Interviewer: How does a binder grip a site made mostly of loops, where exposed aromatic rings sit beside charged side chains? The target is the fucolectin tachylectin-4 pentraxin-1 domain-containing protein of Pleurodeles waltl, and the design is a 77-residue minibinder.

Target sequence: MLIAKNLAREGVARQSSQFALFPWATAARAIDGNRKQDFQRSSCTHTGPDRAPWWRLDLKQPRTVGAVVVYNRNDCCQPRLEGADIRVGNSPDNNNPSCGSFSPLGVYYNLRFCCDGLVGRYVSVVIPNRKDFLTLCEVEVYGP

Starting binder: QNVDLVPKMSPEEIEKNASELVEMIRSGDILALSVFIEFLKKVKEVRGVTFLTALLNRFKDDLSREDLAVIKREVGL

The two are predicted to dock like this:
Amino acid sequence: MLIAKNLAREGVARQSSQFALFPWATAARAIDGNRKQDFQRSSCTHTGPDRAPWWRLDLKQPRTVGAVVVYNRNDCCQPRLEGADIRVGNSPDNNNPSCGSFSPLGVYYNLRFCCDGLVGRYVSVVIPNRKDFLTLCEVEVYGP
Amino acid sequence: QNVDLVPKMSPEEIEKNASELVEMIRSGDILALSVFIEFLKKVKEVRGVTFLTALLNRFKDDLSREDLAVIKREVGL
Repeated sequence: MLIAKNLAREGVARQSSQFALFPWATAARAIDGNRKQDFQRSSCTHTGPDRAPWWRLDLKQPRTVGAVVVYNRNDCCQPRLEGADIRVGNSPDNNNPSCGSFSPLGVYYNLRFCCDGLVGRYVSVVIPNRKDFLTLCEVEVYGP
Repeated sequence: QNVDLVPKMSPEEIEKNASELVEMIRSGDILALSVFIEFLKKVKEVRGVTFLTALLNRFKDDLSREDLAVIKREVGL
């Protein structure tokens, strides 16, 4: 049985902003391999209250992406990901094809997005069209 | 530990961070109230009670009566 390789561990992450009072909650926390979803355990990212906040992973080169798995915060605030869009492509401004989005009517702890072999250097999570905080506890990226 | 940045903040930076914490409280972040209280304790220590009182007055309409009561009790107002 082959163990699927998480491509995210090889990349570099950035986010739209850093909440100053949570200096540990950097963009890199989403790719450190720690799937713990309780924010108090200090393994999640946290932006400030940005309009259309985003998190972006640079895979360093274009990769074929089969799936993206997103681990949401589970201690509160799950609705922050409502409508969040998962994108894969080659534009660093996050204007890339969508793999799918979180439903605006659900509570999500984690979700797997099938990206159908989209090719991209960048994987991003974008909350479109509102002022909000973006928190991500882990993002995993798998090939086909 | 994160409040150790307060001595280096300008009054404008203090207000910006306070505003962001208030927005987190309003959105139901379970950690935000305790972080705000610790932040305000440090603001009182660094800038004094007159500054703290003015700062809280700017956000009084953005916080519940219950939260304001807890905040005032914990920071010694």

Designer: It has to cover greasy surface without stranding charges away from water. Every structure and effect I describe is a model's prediction, plausible but unverified by experiment. Each round is compared with the reference, the best design so far.

Interviewer: Binder M24, in helix 2, nestles among target F19, F22, H46 and F133. Is M24Y neutral for predicted binding?

Designer: No, it's detrimental. The variant has no reliable placement on the target. A rigid ring probably fits this hollow less well than flexible methionine.

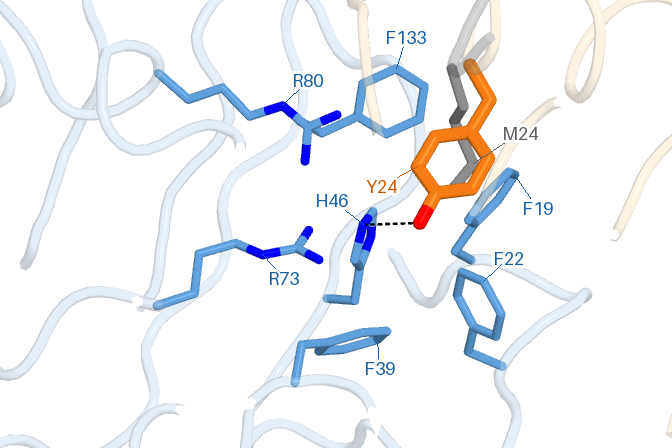
M24Y near target F19, F22, H46 and F133, with the old side chain gray, the new one orange and target residues blue. Dashes in these pictures mark polar contacts in a single prediction; the text goes by what most predictions agree on, which may be fewer bonds.

Interviewer: Binder L21, also in helix 2, touches target F19 and L21. Is binding expected to be better with L21I?

Designer: No, worse, and the binding geometry becomes uncertain. Isoleucine is the same size but branches nearer the backbone, so shape seems to matter.

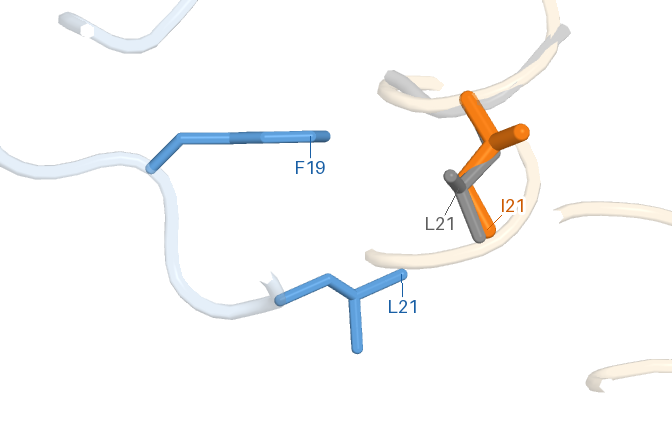
Binder L21I beside target F19 and L21.

Interviewer: On that helix, E20 rests against target F19 and P49, while S27 grazes target R80 and F133. Does E20D+S27I make the modelled binder stick better?

Designer: No, it makes predicted binding worse. No trustworthy arrangement emerges, and this round alone cannot separate the two mutations.

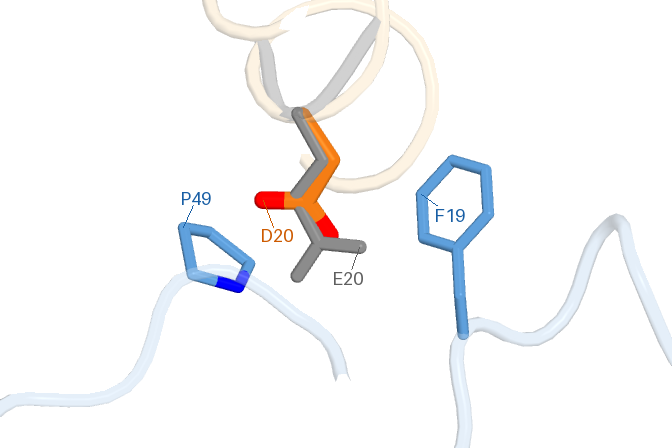
E20D near target F19 and P49, with the variant laid onto the earlier design's pose.

Interviewer: Gain, loss or no change from E20D alone?

Designer: Essentially no predicted change, so the reference stays. Aspartate still reaches target F19 and P49. That suggests the previous loss comes from S27I or the combination.

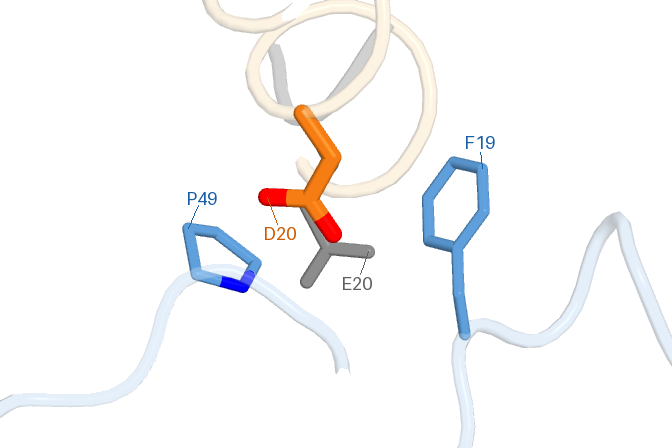
E20D beside target F19 and P49.

Interviewer: Binder L31, in helix 3, lies against target F39 and Q40. Is binding stronger or weaker with L31K?

Designer: Weaker, in the prediction, with no settled position on the target. Putting a charge against an aromatic surface may cost too much lost hydration.

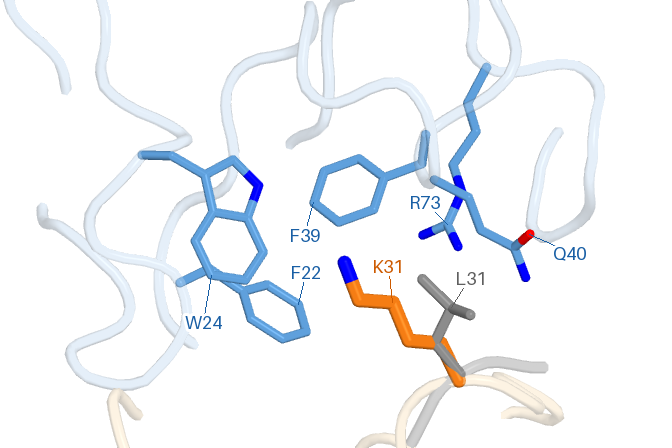
L31K near target F39 and Q40, superimposed on the earlier design's pose.

Interviewer: Is replacing that same leucine with valine, L31V, neutral?

Designer: No, it's predicted to be highly beneficial, and it becomes the reference. Valine keeps the contacts with target F39 and Q40, while binder L21 now also reaches target F22. The smaller side chain may let the helices settle closer.

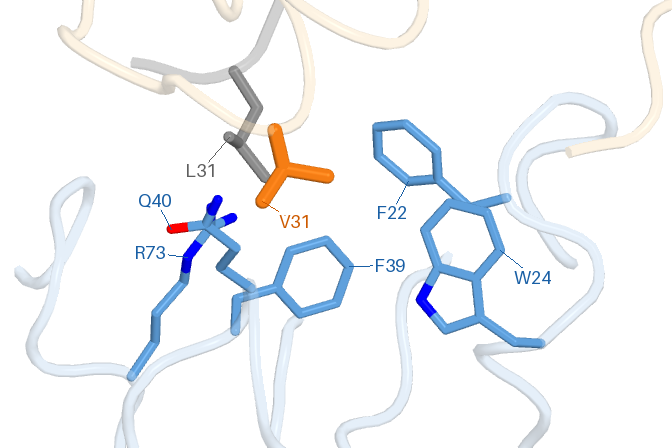
L31V among target F22, W24, F39 and Q40.

Interviewer: In this reference, binder E23 in helix 2 touches target F133. Does the design bind better with E23Y?

Designer: No, computed binding is about the same, so E23 stays. Tyrosine also touches target F133, and its ring apparently adds little.

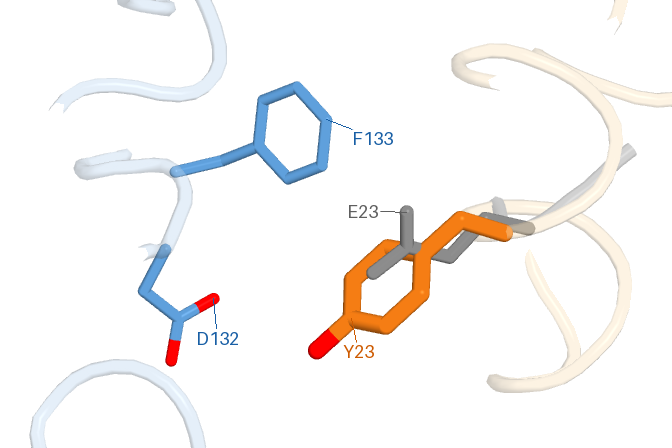
E23Y beside target D132 and F133.

Interviewer: Binder L5, in helix 1, just brushes target A20. Does changing it along with E23, as L5N+E23G, help the binder stick?

Designer: No, predicted binding is far worse, and the placement is unreliable. Glycine may loosen the helix and give up the contact with target F133, but asparagine could share the blame.

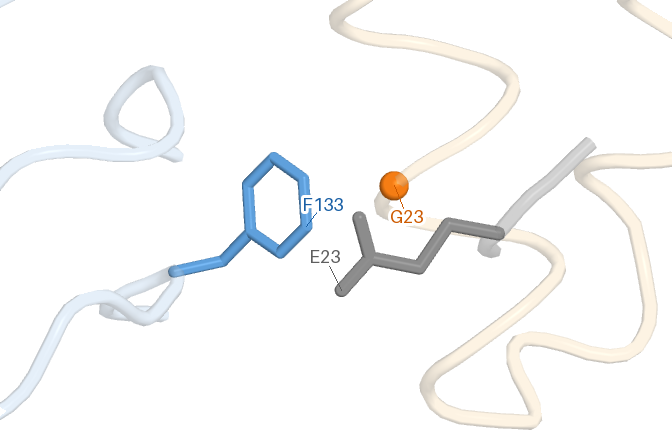
E23G beside target F133.

Interviewer: Back to binder M24, surrounded by the target's rings. Gain, loss or no change from M24W?

Designer: A large predicted loss, with no convincing bound structure. Together with tyrosine, this suggests the hollow cannot accommodate a bulky ring.

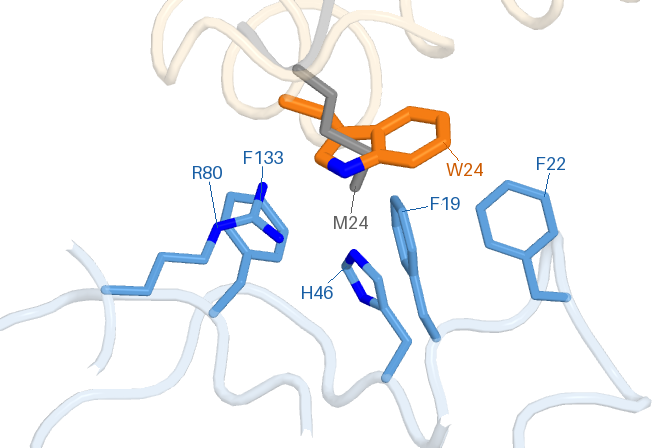
M24W among target F19, F22, H46 and F133.

Interviewer: E23M replaces the binder glutamate next to target F133. Stronger or weaker?

Designer: Weaker, as modelled. Methionine keeps that contact and adds target P49, so the contacts don't explain the decline.

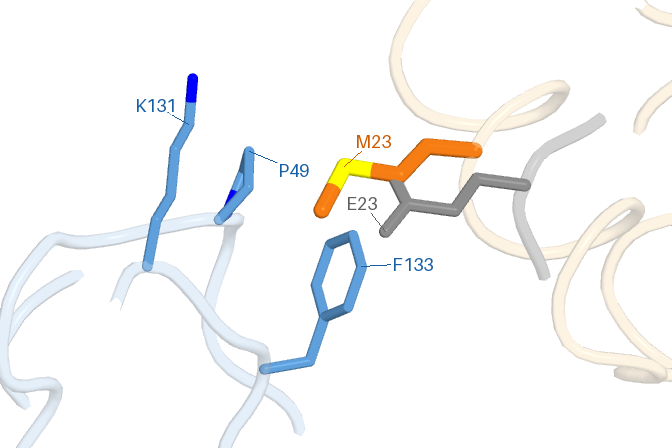
E23M near target P49, K131 and F133.

Interviewer: Binder L21 now meets target F19, L21 and F22. Is L21Y a neutral change?

Designer: No, it's expected to be severely detrimental. The binder cannot be placed with confidence. Tyrosine probably crowds a space that leucine fills neatly.

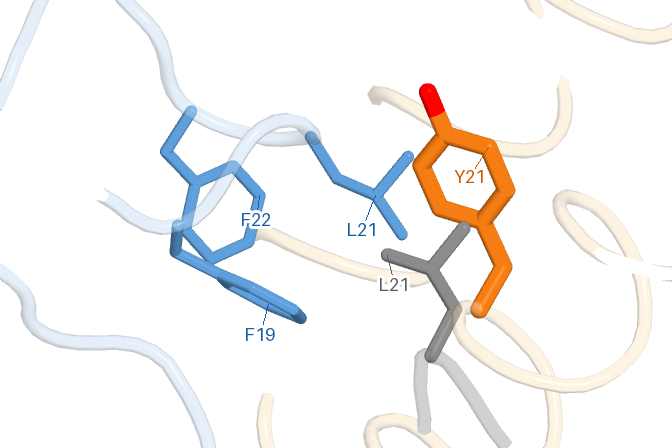
Binder L21Y among target F19, L21 and F22.

Interviewer: Binder V35, in helix 3, leans on target F22. Is predicted binding better with V35I?

Designer: No, worse. Isoleucine touches both F22 and W24 of the target, but binder L21 loses its contact with target F22. The extra carbon may wedge the surfaces apart.

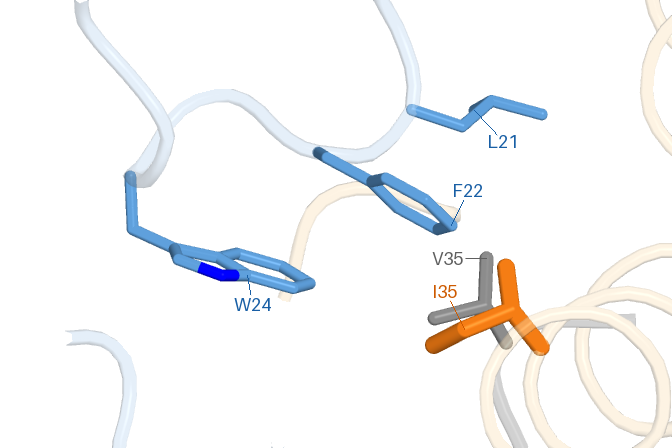
V35I near target L21, F22 and W24.

Interviewer: Q1, at the binder's N-terminal tip, has no lasting contact with the target. Does Q1R make it stick better?

Designer: No, predicted binding stays roughly where it is, and so does the reference. Arginine finds no steady partner either, which likely explains why.

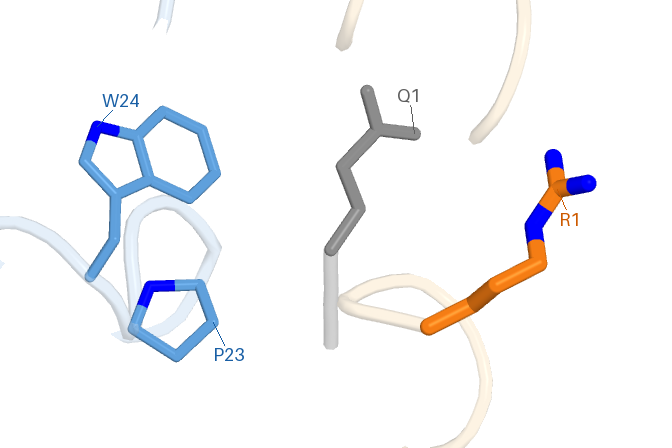
Q1R with target P23 and W24.

Interviewer: Q1E+L21F changes that free tip and the binder leucine facing target F19, L21 and F22. Gain, loss or no change?

Designer: A large computed loss, leaving no dependable pose. I suspect the phenylalanine, given the tyrosine result there, but neither mutation is isolated.

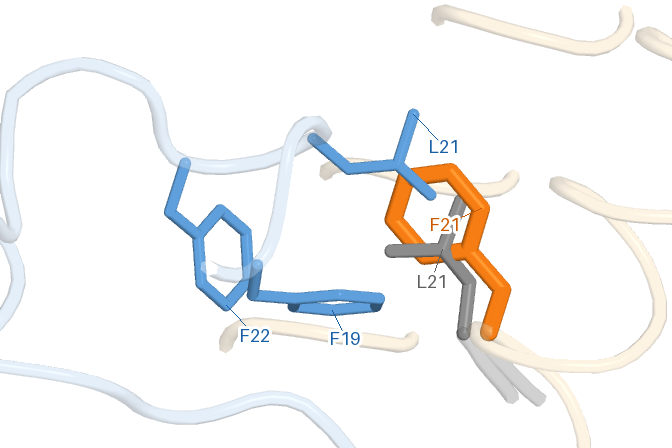
Binder L21F among target F19, L21 and F22.

Interviewer: D29, in a binder loop, forms a salt bridge with target R73 and touches target C76 and C77, though it lies near the target's negative D75. Stronger or weaker with D29S?

Designer: Predicted to be far weaker, with the binder's position unresolved. Losing the salt bridge probably outweighs any relief from repulsion.

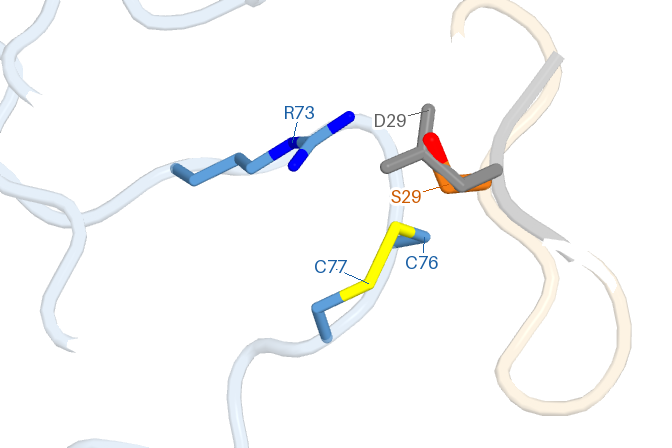
D29S near target R73, C76 and C77, overlaid on the earlier design's pose.

Interviewer: Binder F39, in helix 3, covers target L21. Is F39W neutral?

Designer: No, it's strongly detrimental in the prediction. Tryptophan still touches target L21, but binder N2 loses its contact with target P23. The larger ring may displace the binder's N-terminus, though that hardly explains so large a drop.

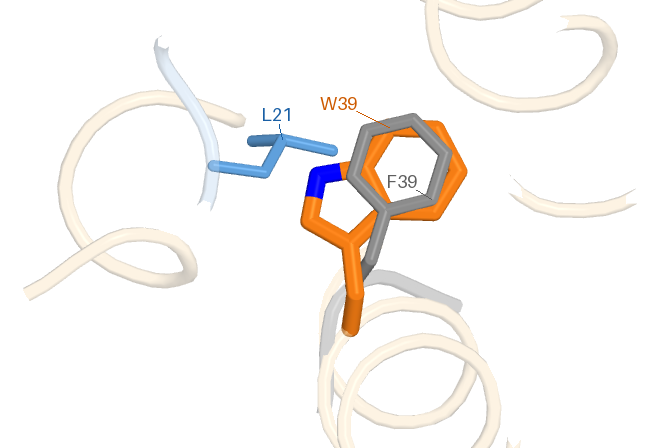
Binder F39W beside target L21.

Interviewer: Binder E20 still rests on target F19 and P49. With V31 now in place, does the design bind better with E20D?

Designer: Yes, predicted binding is better, and this becomes the reference. Aspartate touches the same residues, so contacts alone don't explain it. The mutation is neutral in the starting design, so perhaps a shorter side chain helps only once V31 has adjusted the fit.

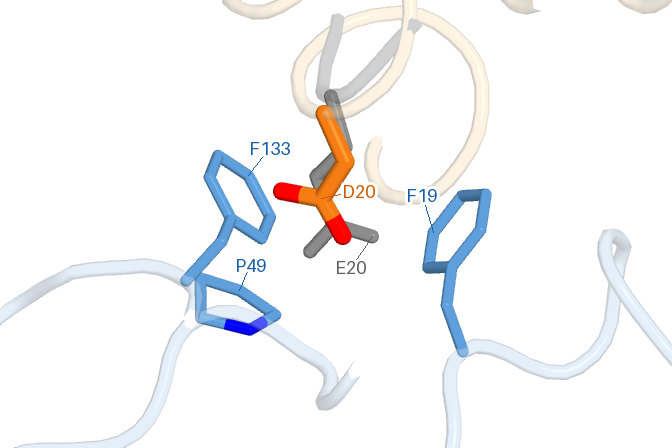
E20D near target F19, P49 and F133.

Interviewer: Binder L5 now rests on target A20, and binder S27 skims target C76, C77 and R80. Does L5I+S27E make the design stick better?

Designer: Yes, it improves predicted binding, and both are kept. Binder I5 touches target A20 and L21. Binder E27 lies against target C77 and forms a salt bridge with target R80, despite the target's nearby D132. Binder D20 gains target F133 and binder D29 gains target C77, while binder N2 stops packing against target L21. The new charge pair and the nonpolar contact could each help, so neither mutation gets sole credit.

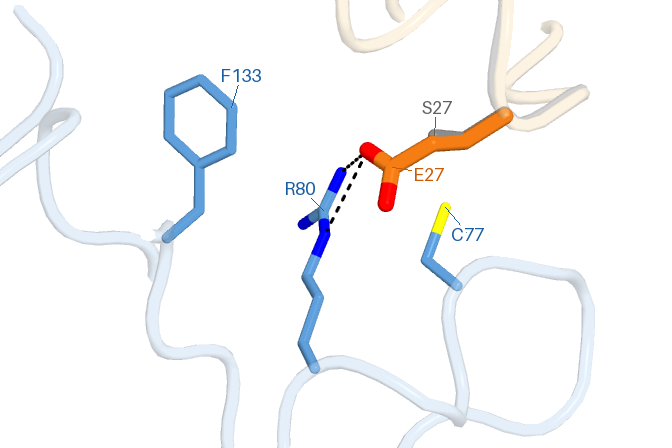
S27E near target C77, R80 and F133.

Interviewer: Which design comes out best overall?

Designer: The one carrying L5I+E20D+S27E+L31V. It is predicted to bind far better than the start, with a confidently modelled interface.

Final binder: QNVDIVPKMSPEEIEKNASDLVEMIREGDIVALSVFIEFLKKVKEVRGVTFLTALLNRFKDDLSREDLAVIKREVGL

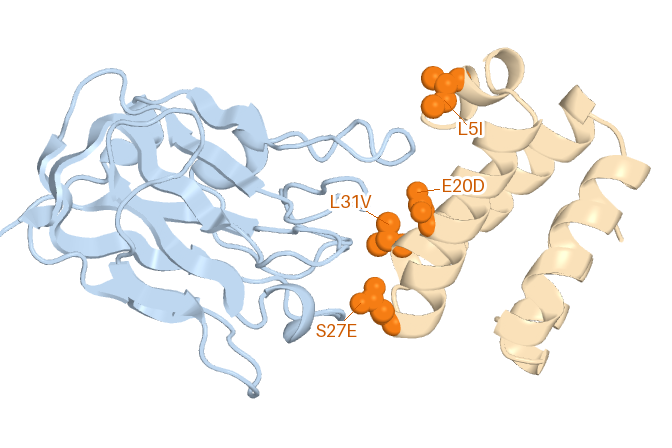
The whole final complex, with the target pale blue, the binder pale orange and side chains that differ from the start as orange spheres.

Interviewer: So what does this target want from a binder?

Designer: The predictions favor a closely fitted nonpolar core. On the binder, that means leucine at 21 and methionine at 24 against the target's F19 and F22, small valines at 31 and 35, and phenylalanine at 39 over target L21. Around that core, they favor aspartate at 29 to pair with target R73 and, alongside V31, the shorter acid at 20. Glutamate at 27, facing target R80, and isoleucine at 5 are supported as a pair.

They argue against rings at binder positions 21 and 24, isoleucine at 21, extra bulk at 35 or 39, lysine at 31 and giving up the acid at 29. Positions 1 and 23 offer no gain among the mutations tried. At this site, matching the shape appears to matter more than adding hydrophobic surface.